The target, an RNA pyrophosphohydrolase from unclassified Candidatus Pelagibacterales (possibly one domain of it): MLKEKYRRGVGMMIINKNQEIFIGQRFEKDKSAWQMPQGGIDKGEKTVDAVKREMHEETGIKKNFEILYETKTWHYYKLPVNLQKKLWGGKFVGQKQKWFLIHFKGKDGEINIKTKKPEFKKWKWTSSKKMMELIVPFKKKLYSDVVSEMAEELNNNN

The starting binder, a 117-residue nanobody: QVQLVESGGGLVQAGGSLRLSCAASGIKDPPFLMAWYRQDPGKQRALVARITIGGSTNYDDSVKGRFTISRDNAKNTVHLQMNSLKPEDTAVYYCNAVVGLFSAAYWGQGTQVTVSS

Predicted structure:
Amino acid sequence: MLKEKYRRGVGMMIINKNQEIFIGQRFEKDKSAWQMPQGGIDKGEKTVDAVKREMHEETGIKKNFEILYETKTWHYYKLPVNLQKKLWGGKFVGQKQKWFLIHFKGKDGEINIKTKKPEFKKWKWTSSKKMMELIVPFKKKLYSDVVSEMAEELNNNN
Amino acid sequence: QVQLVESGGGLVQAGGSLRLSCAASGIKDPPFLMAWYRQDPGKQRALVARITIGGSTNYDDSVKGRFTISRDNAKNTVHLQMNSLKPEDTAVYYCNAVVGLFSAAYWGQGTQVTVSS
Repeated sequence: MLKEKYRRGVGMMIINKNQEIFIGQRFEKDKSAWQMPQGGIDKGEKTVDAVKREMHEETGIKKNFEILYETKTWHYYKLPVNLQKKLWGGKFVGQKQKWFLIHFKGKDGEINIKTKKPEFKKWKWTSSKKMMELIVPFKKKLYSDVVSEMAEELNNNN
Repeated sequence: QVQLVESGGGLVQAGGSLRLSCAASGIKDPPFLMAWYRQDPGKQRALVARITIGGSTNYDDSVKGRFTISRDNAKNTVHLQMNSLKPEDTAVYYCNAVVGLFSAAYWGQGTQVTVSS
């Protein structure tokens, strides 16, 4: 039997001084396509370098930030079967991701989602509650596990 | 405002079962994380089991297969079903909740579980 393959990636929970979370709305036909920024890890790339690259590519942020935490384990999610066939040449059943907690210390004007290959058509700062209401169903478990690990880290460190 | 109230503790013979419950009041939304800890006399509180808002669970090795954590997000309750109890499970059991990403963790006052041989 063939082993299930997961695409290696990173995700980022970017928070501001008001402890709000960055989410972007993807270009697609479904109006409810909000998510936190994420992207793949290039061959030979360290997770921390991948997350900085993806943050810049998707949000324009390249300075005025501090990485507070990288999740200790990989977080897995499976794609719906129809998406598995369509994405990444059909090679992967889903993704495995390291997630980063990032404090953005800059001003909103430094954020630019109108990049060369934009991922998002809109962005906003939101609460964790509203984020969980807005995301697609198949990412809800992933996000709840990620948010729980981040919340635990924040409470254990004060 | 936020209060966690444990119930279901007591005296039980080894091999028996108990079901602990914890109700959270003073909150609007289900906590992101709920957990049970236990404390032996003279020791620090130790994690027994935890459950995320999405239902993912984690257990201390000493209780795997015997204890089951569950939650009811509509009622803001968490439960610990304790089966095949042993005398070493004797402890005060505490409910713990992390209500939001940036809020403080909350603790109950504890419920005594005593397992007699």

The site combined a helical surface, including target Ser128, Lys129 and much of the stretch from Lys141 to Asn155, with strand residues between Met13 and Ile21. The binder's CDR1 and CDR2 loops lay against the helices, while CDR3 reached a hydrophobic patch between helix and strands. Numbering runs sequentially along each chain and follows no antibody scheme.

All structures and outcomes were computed, and none was confirmed by experiment. Each mutant was compared with the parent sequence, the best design up to that point.

## Mutant 1: V98M

Introducing V98M into the binder decreased its predicted affinity. Val98, in CDR3, had only grazed target Ala151 and Asn155. The mutant could not be placed reliably, so contacts offered no explanation, though long, flexible methionine may have fitted poorly.

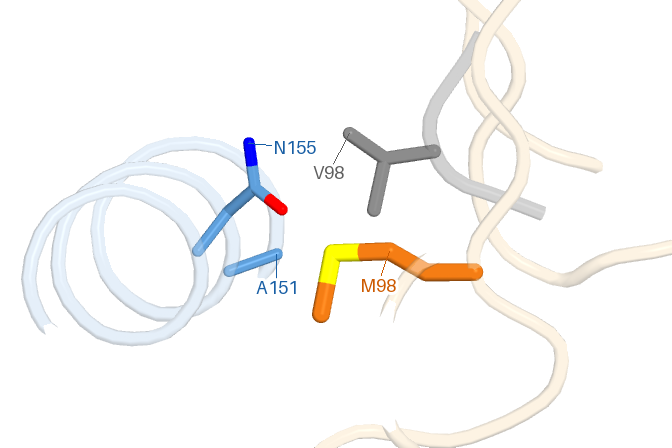
V98M beside target Ala151 and Asn155, with the old side chain gray, the new one orange and target residues blue. Here and below, any dashes link polar atoms that lie close in one sampled model; the text counts only contacts that most of the models share.

## Mutant 2: G54Q+S56D

With G54Q+S56D in CDR2, the binder was expected to bind less avidly. Gly54 had lain near target Ser144, and Ser56 had hydrogen-bonded to target Lys141 and Asp145. No dependable pose emerged. Aspartate might have repelled Asp145, but neither swap could be blamed individually.

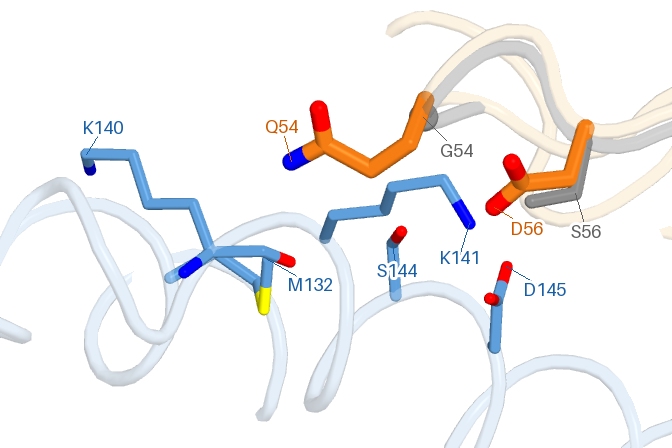
G54Q+S56D laid onto the earlier pose, with target Lys141, Ser144 and Asp145.

## Mutant 3: S56T

Against the parent sequence, S56T was predicted to bind more strongly. Threonine kept serine's hydrogen bonds to target Lys141 and Asp145 and also packed against Asp145. Its extra methyl group probably added contact without sacrificing the hydroxyl. The swap was carried forward.

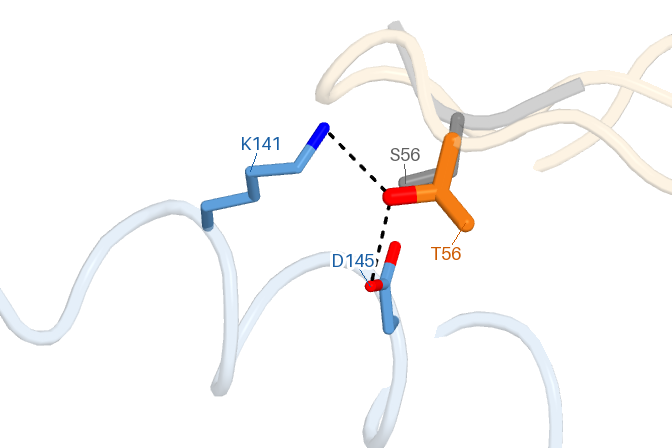
S56T with target Lys141 and Asp145.

## Mutant 4: A105Q

Introducing A105Q increased the modelled affinity. In the parent sequence, Ala105 of CDR3 had made only marginal contact with target Asn155. Glutamine packed against it, and binder Leu101 gained a backbone hydrogen bond to the same residue, so the benefit may have been partly indirect. This swap was also kept.

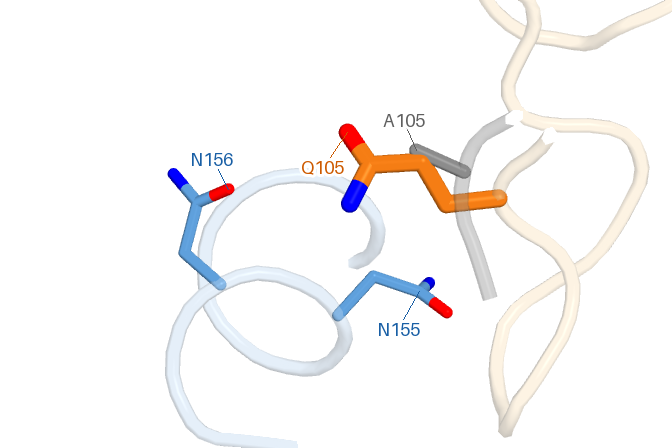
A105Q with target Asn155 and Asn156.

## Mutant 5: G54F

With G54F, the binder was predicted to hold the target less tightly. Glycine had skimmed target Lys141 and Ser144, whereas phenylalanine packed against Met132, Tyr143, Ser144 and Val147. However, the pose shifted. Despite gains elsewhere, binder Asp29 lost its salt bridge to Lys129, and binder Phe32 and Thr52 lost hydrogen bonds to Ser148 and Asp145. The new packing apparently could not repay those losses.

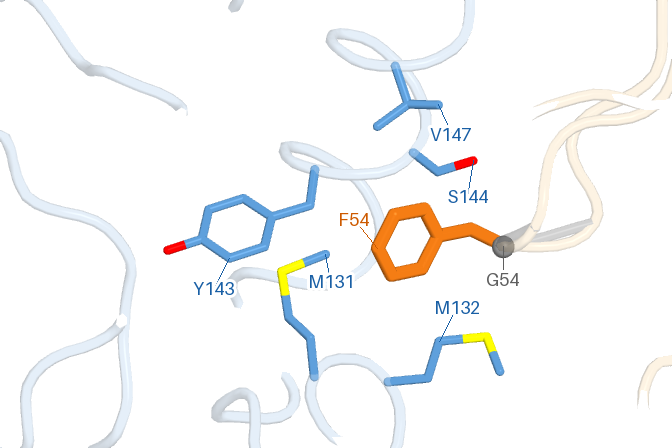
G54F with target Met132, Tyr143, Ser144 and Val147, the old binder laid onto the new pose.

## Mutant 6: D29Y

Compared with the parent sequence, D29Y gave weaker predicted binding. Asp29, in CDR1, had formed a salt bridge with target Lys129. Tyrosine still packed against the lysine and hydrogen-bonded to it, which suggested that the missing negative charge mattered.

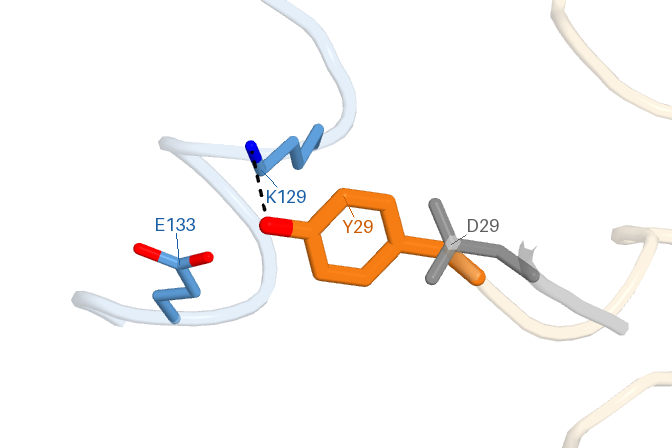
D29Y with target Lys129 and Glu133.

## Mutant 7: F32L+F102L

Introducing F32L+F102L sharply decreased the predicted affinity. In CDR1, Leu32 kept phenylalanine's contact with target Val147 but lost its packing on Ser128 and its backbone hydrogen bond to Ser148. In CDR3, Leu102 retained target Ile15 and Gln19, adding a backbone hydrogen bond to the latter, but traded Leu154 for Leu68 and His103. The pose shifted, breaking the salt bridge to target Lys129 and binder Thr52's bond to Asp145. The two swaps' effects could not be separated.

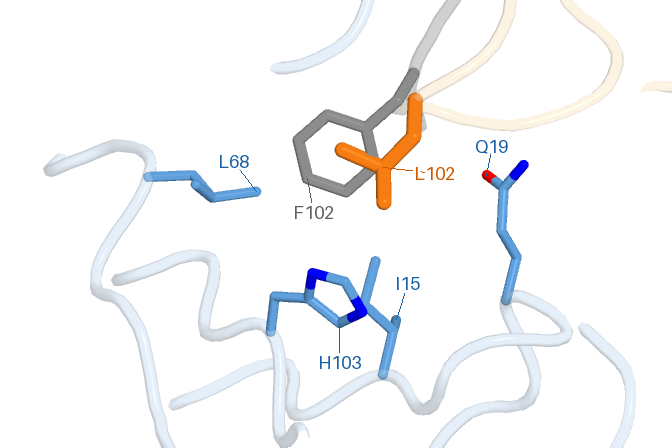
F102L with target Ile15, Gln19, Leu68 and His103, the old binder laid onto the new pose.

## Mutant 8: L33R

With L33R, the binder was expected to bind far less avidly. Leu33, in CDR1, had packed against target Glu152. Arginine might seem a natural partner for glutamate, but binder Arg50 already filled that role, and a second arginine may have crowded or repelled it. Without a trustworthy pose, this remained conjecture.

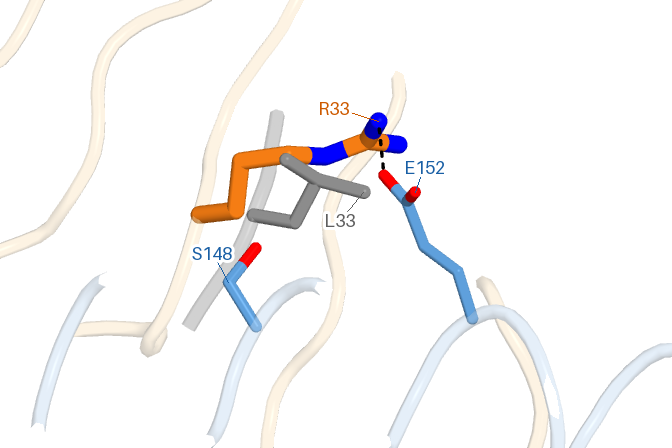
L33R with target Ser148 and Glu152.

## Mutant 9: S103P

Relative to the parent sequence, S103P was much weaker in predicted binding. Ser103, in CDR3, had made a backbone hydrogen bond to target Asn155. Proline lacks an amide hydrogen and restricts the backbone, either of which could have disturbed that bond, although the mutant yielded no reliable pose to check.

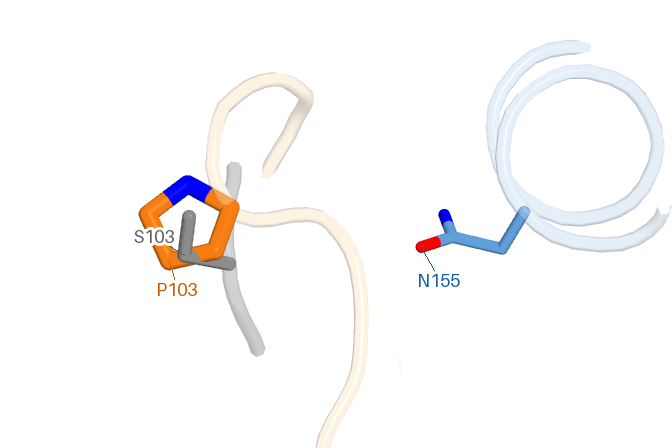
S103P with target Asn155.

## Mutant 10: Q105Y

Introducing Q105Y lowered the computed affinity. Tyrosine packed against target Asn155 just as glutamine had, so the contacts did not explain the decline.

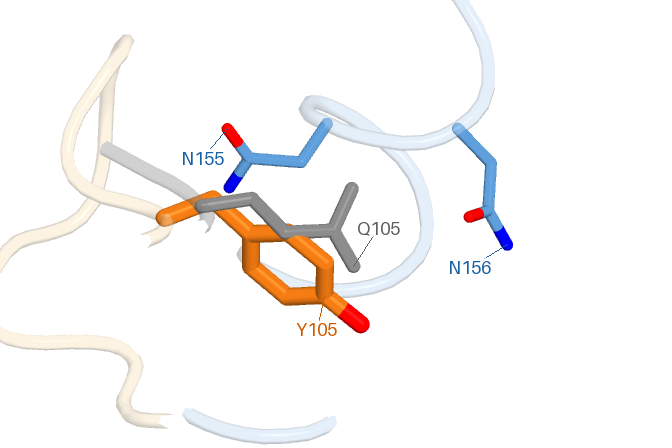
Q105Y with target Asn155 and Asn156.

## Mutant 11: V98I

With V98I, the binder was predicted to bind more avidly. Valine had by now been packing against target Ala151, and isoleucine reached Glu152 as well, although binder Leu101 lost its backbone bond to Asn155. Unlike methionine, isoleucine preserves valine's branching near the backbone, which may have let it add contact while keeping the fit. It joined Thr56 and Gln105 in the parent sequence.

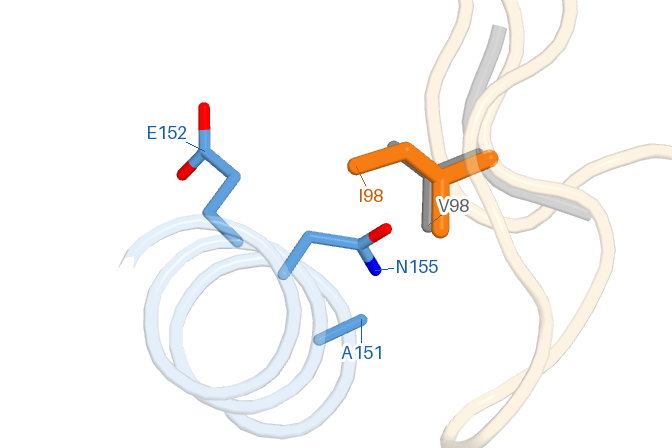
V98I with target Ala151, Glu152 and Asn155.

## Mutant 12: G54F

Against the updated parent sequence, G54F gave far weaker predicted binding. The ring made its earlier contacts and added target Met131, but the pose moved again. The salt bridge to target Lys129 and the backbone bond to Ser148 broke, and binder Leu33 slid from Glu152 to Ala151. Bulk here seemed to displace the binder from its polar anchors.

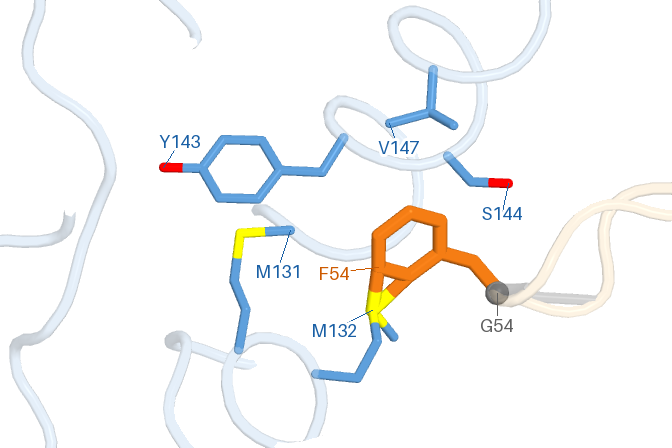
G54F with target Met131, Met132, Tyr143, Ser144 and Val147, the old binder laid onto the new pose.

## Mutant 13: Q105G

Introducing Q105G left the predicted affinity about the same. Glutamine had provided packing and a backbone hydrogen bond to target Asn155, which glycine scarcely contacted. Those interactions therefore seemed dispensable in this background, cautioning against crediting them for the earlier gain. The parent sequence kept Gln105.

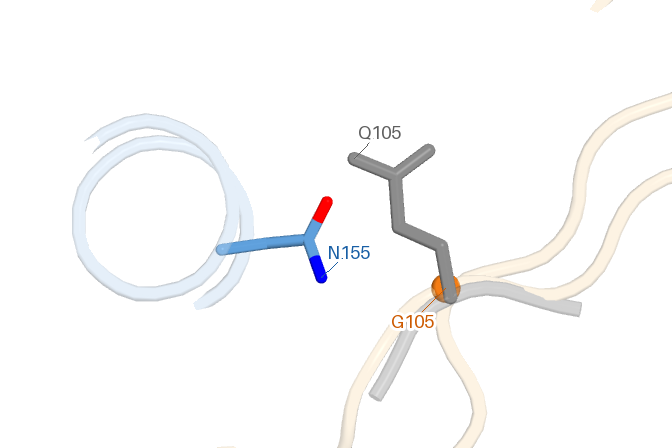
Q105G with target Asn155.

## Mutant 14: F102I

With F102I, the binder was expected to bind less tightly. Phenylalanine had spanned target Ile15, Gln19 and Leu154, but isoleucine reached only Gln19. Binder Thr56 and Leu101 also lost some packing, while Gln105 gained a hydrogen bond to the backbone of target Asn155. The broad ring probably covered this hydrophobic patch better.

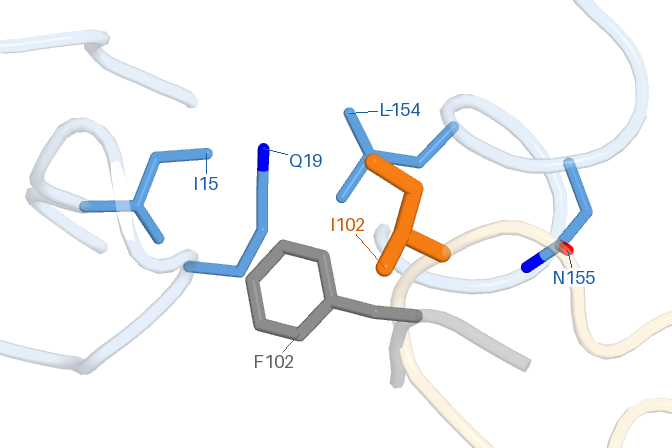
F102I with target Ile15, Gln19, Leu154 and Asn155.

## Mutant 15: I53H

Set against the parent sequence, I53H was weaker in modelled binding. Ile53, in CDR2, had packed against target Ser144, whereas the flat, more polar histidine only brushed Ser144 and Ser148. A new backbone hydrogen bond from binder Gly54 to Ser144 apparently did not compensate.

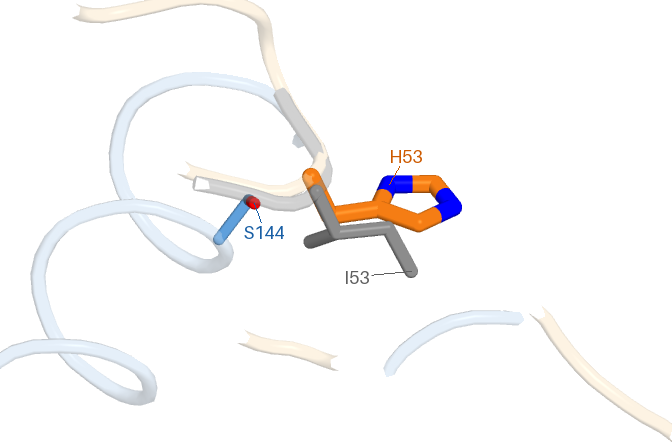
I53H with target Ser144.

## Mutant 16: L101I+S103L

Introducing L101I+S103L greatly decreased the predicted affinity. Leu101 had nestled among target Met13, Ile21, Ser128, Met150, Ala151 and Leu154, and Ser103 had bonded to Asn155 through its backbone. No credible pose was found. Isoleucine's different branching may have spoiled the pocket fit, but the swap at 103 could equally have been responsible.

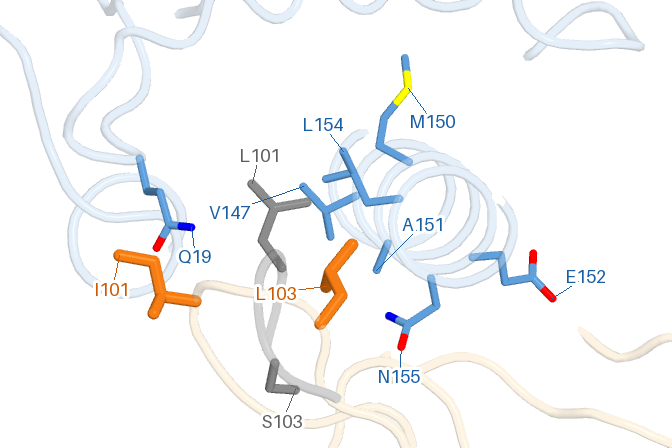
L101I+S103L laid onto the earlier pose, with target Met150, Ala151, Leu154 and Asn155.

## Mutant 17: F32T+A104P

With F32T+A104P, the binder was predicted to bind more avidly. Thr32 gave up phenylalanine's packing on target Ser128 and Val147, but kept the backbone hydrogen bond to Ser148 and added another through its hydroxyl. Binder Leu101 picked up Val147, while Ile53 lost its packing on Ser144. Pro104, like alanine, hardly contacted target Asn155, though it may have stiffened CDR3. Neither swap was tested alone, and both were kept.

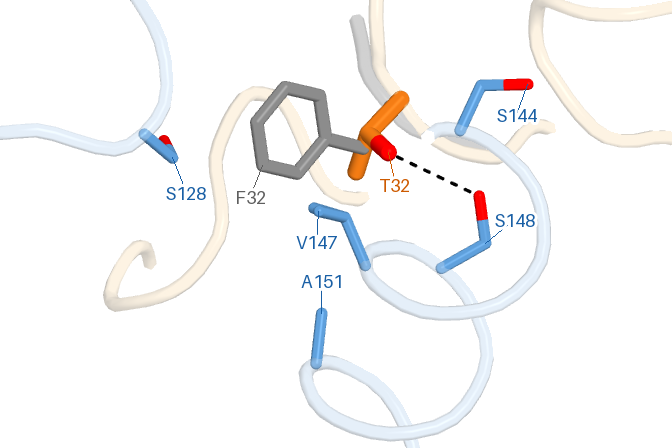
F32T with target Ser128, Val147 and Ser148.

## The resulting design

The best design carried F32T+S56T+V98I+A104P+A105Q. It had a confidently modelled interface and was predicted to bind far better than the starting nanobody.

Its sequence: QVQLVESGGGLVQAGGSLRLSCAASGIKDPPTLMAWYRQDPGKQRALVARITIGGTTNYDDSVKGRFTISRDNAKNTVHLQMNSLKPEDTAVYYCNAIVGLFSPQYWGQGTQVTVSS

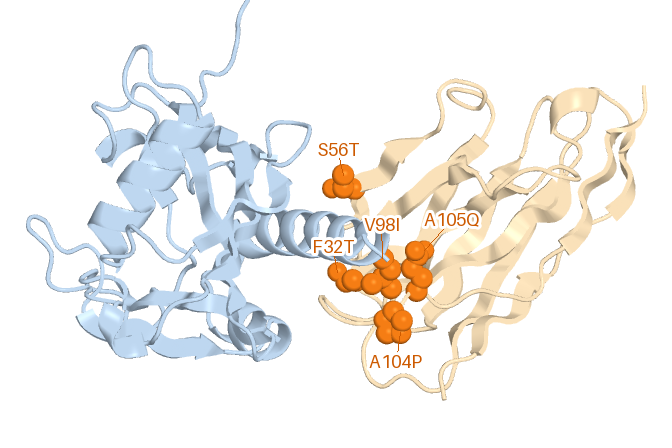
The final complex, with the target pale blue, the binder pale orange and the changed side chains as orange spheres.

## What the target wanted

The predictions favored a hydrophobic CDR3 core, with binder Leu101 in the pocket around target Met13, Ile21 and Met150, aromatic Phe102 across Ile15 and Leu154, and branched Ile98 against Ala151 and Glu152. Binder Ser103 and Gln105 held target Asn155, although glycine served about as well at 105.

Along the helices, the predictions favored paired charges and small hydroxyl-bearing side chains. Binder Asp29 met target Lys129, and Arg50 met Glu152 with Leu33 packed alongside. Binder Thr52 and Thr56 bonded to target Asp145, Thr56 also to Lys141, and Thr32, introduced together with Pro104, to Ser148.

They disfavored bulk at binder position 54, tyrosine at 29 or 105, arginine at 33, histidine at 53, methionine at 98, isoleucine at 102 and proline at 103. Added packing tended to help when it was modest and left the pose and its polar anchors in place.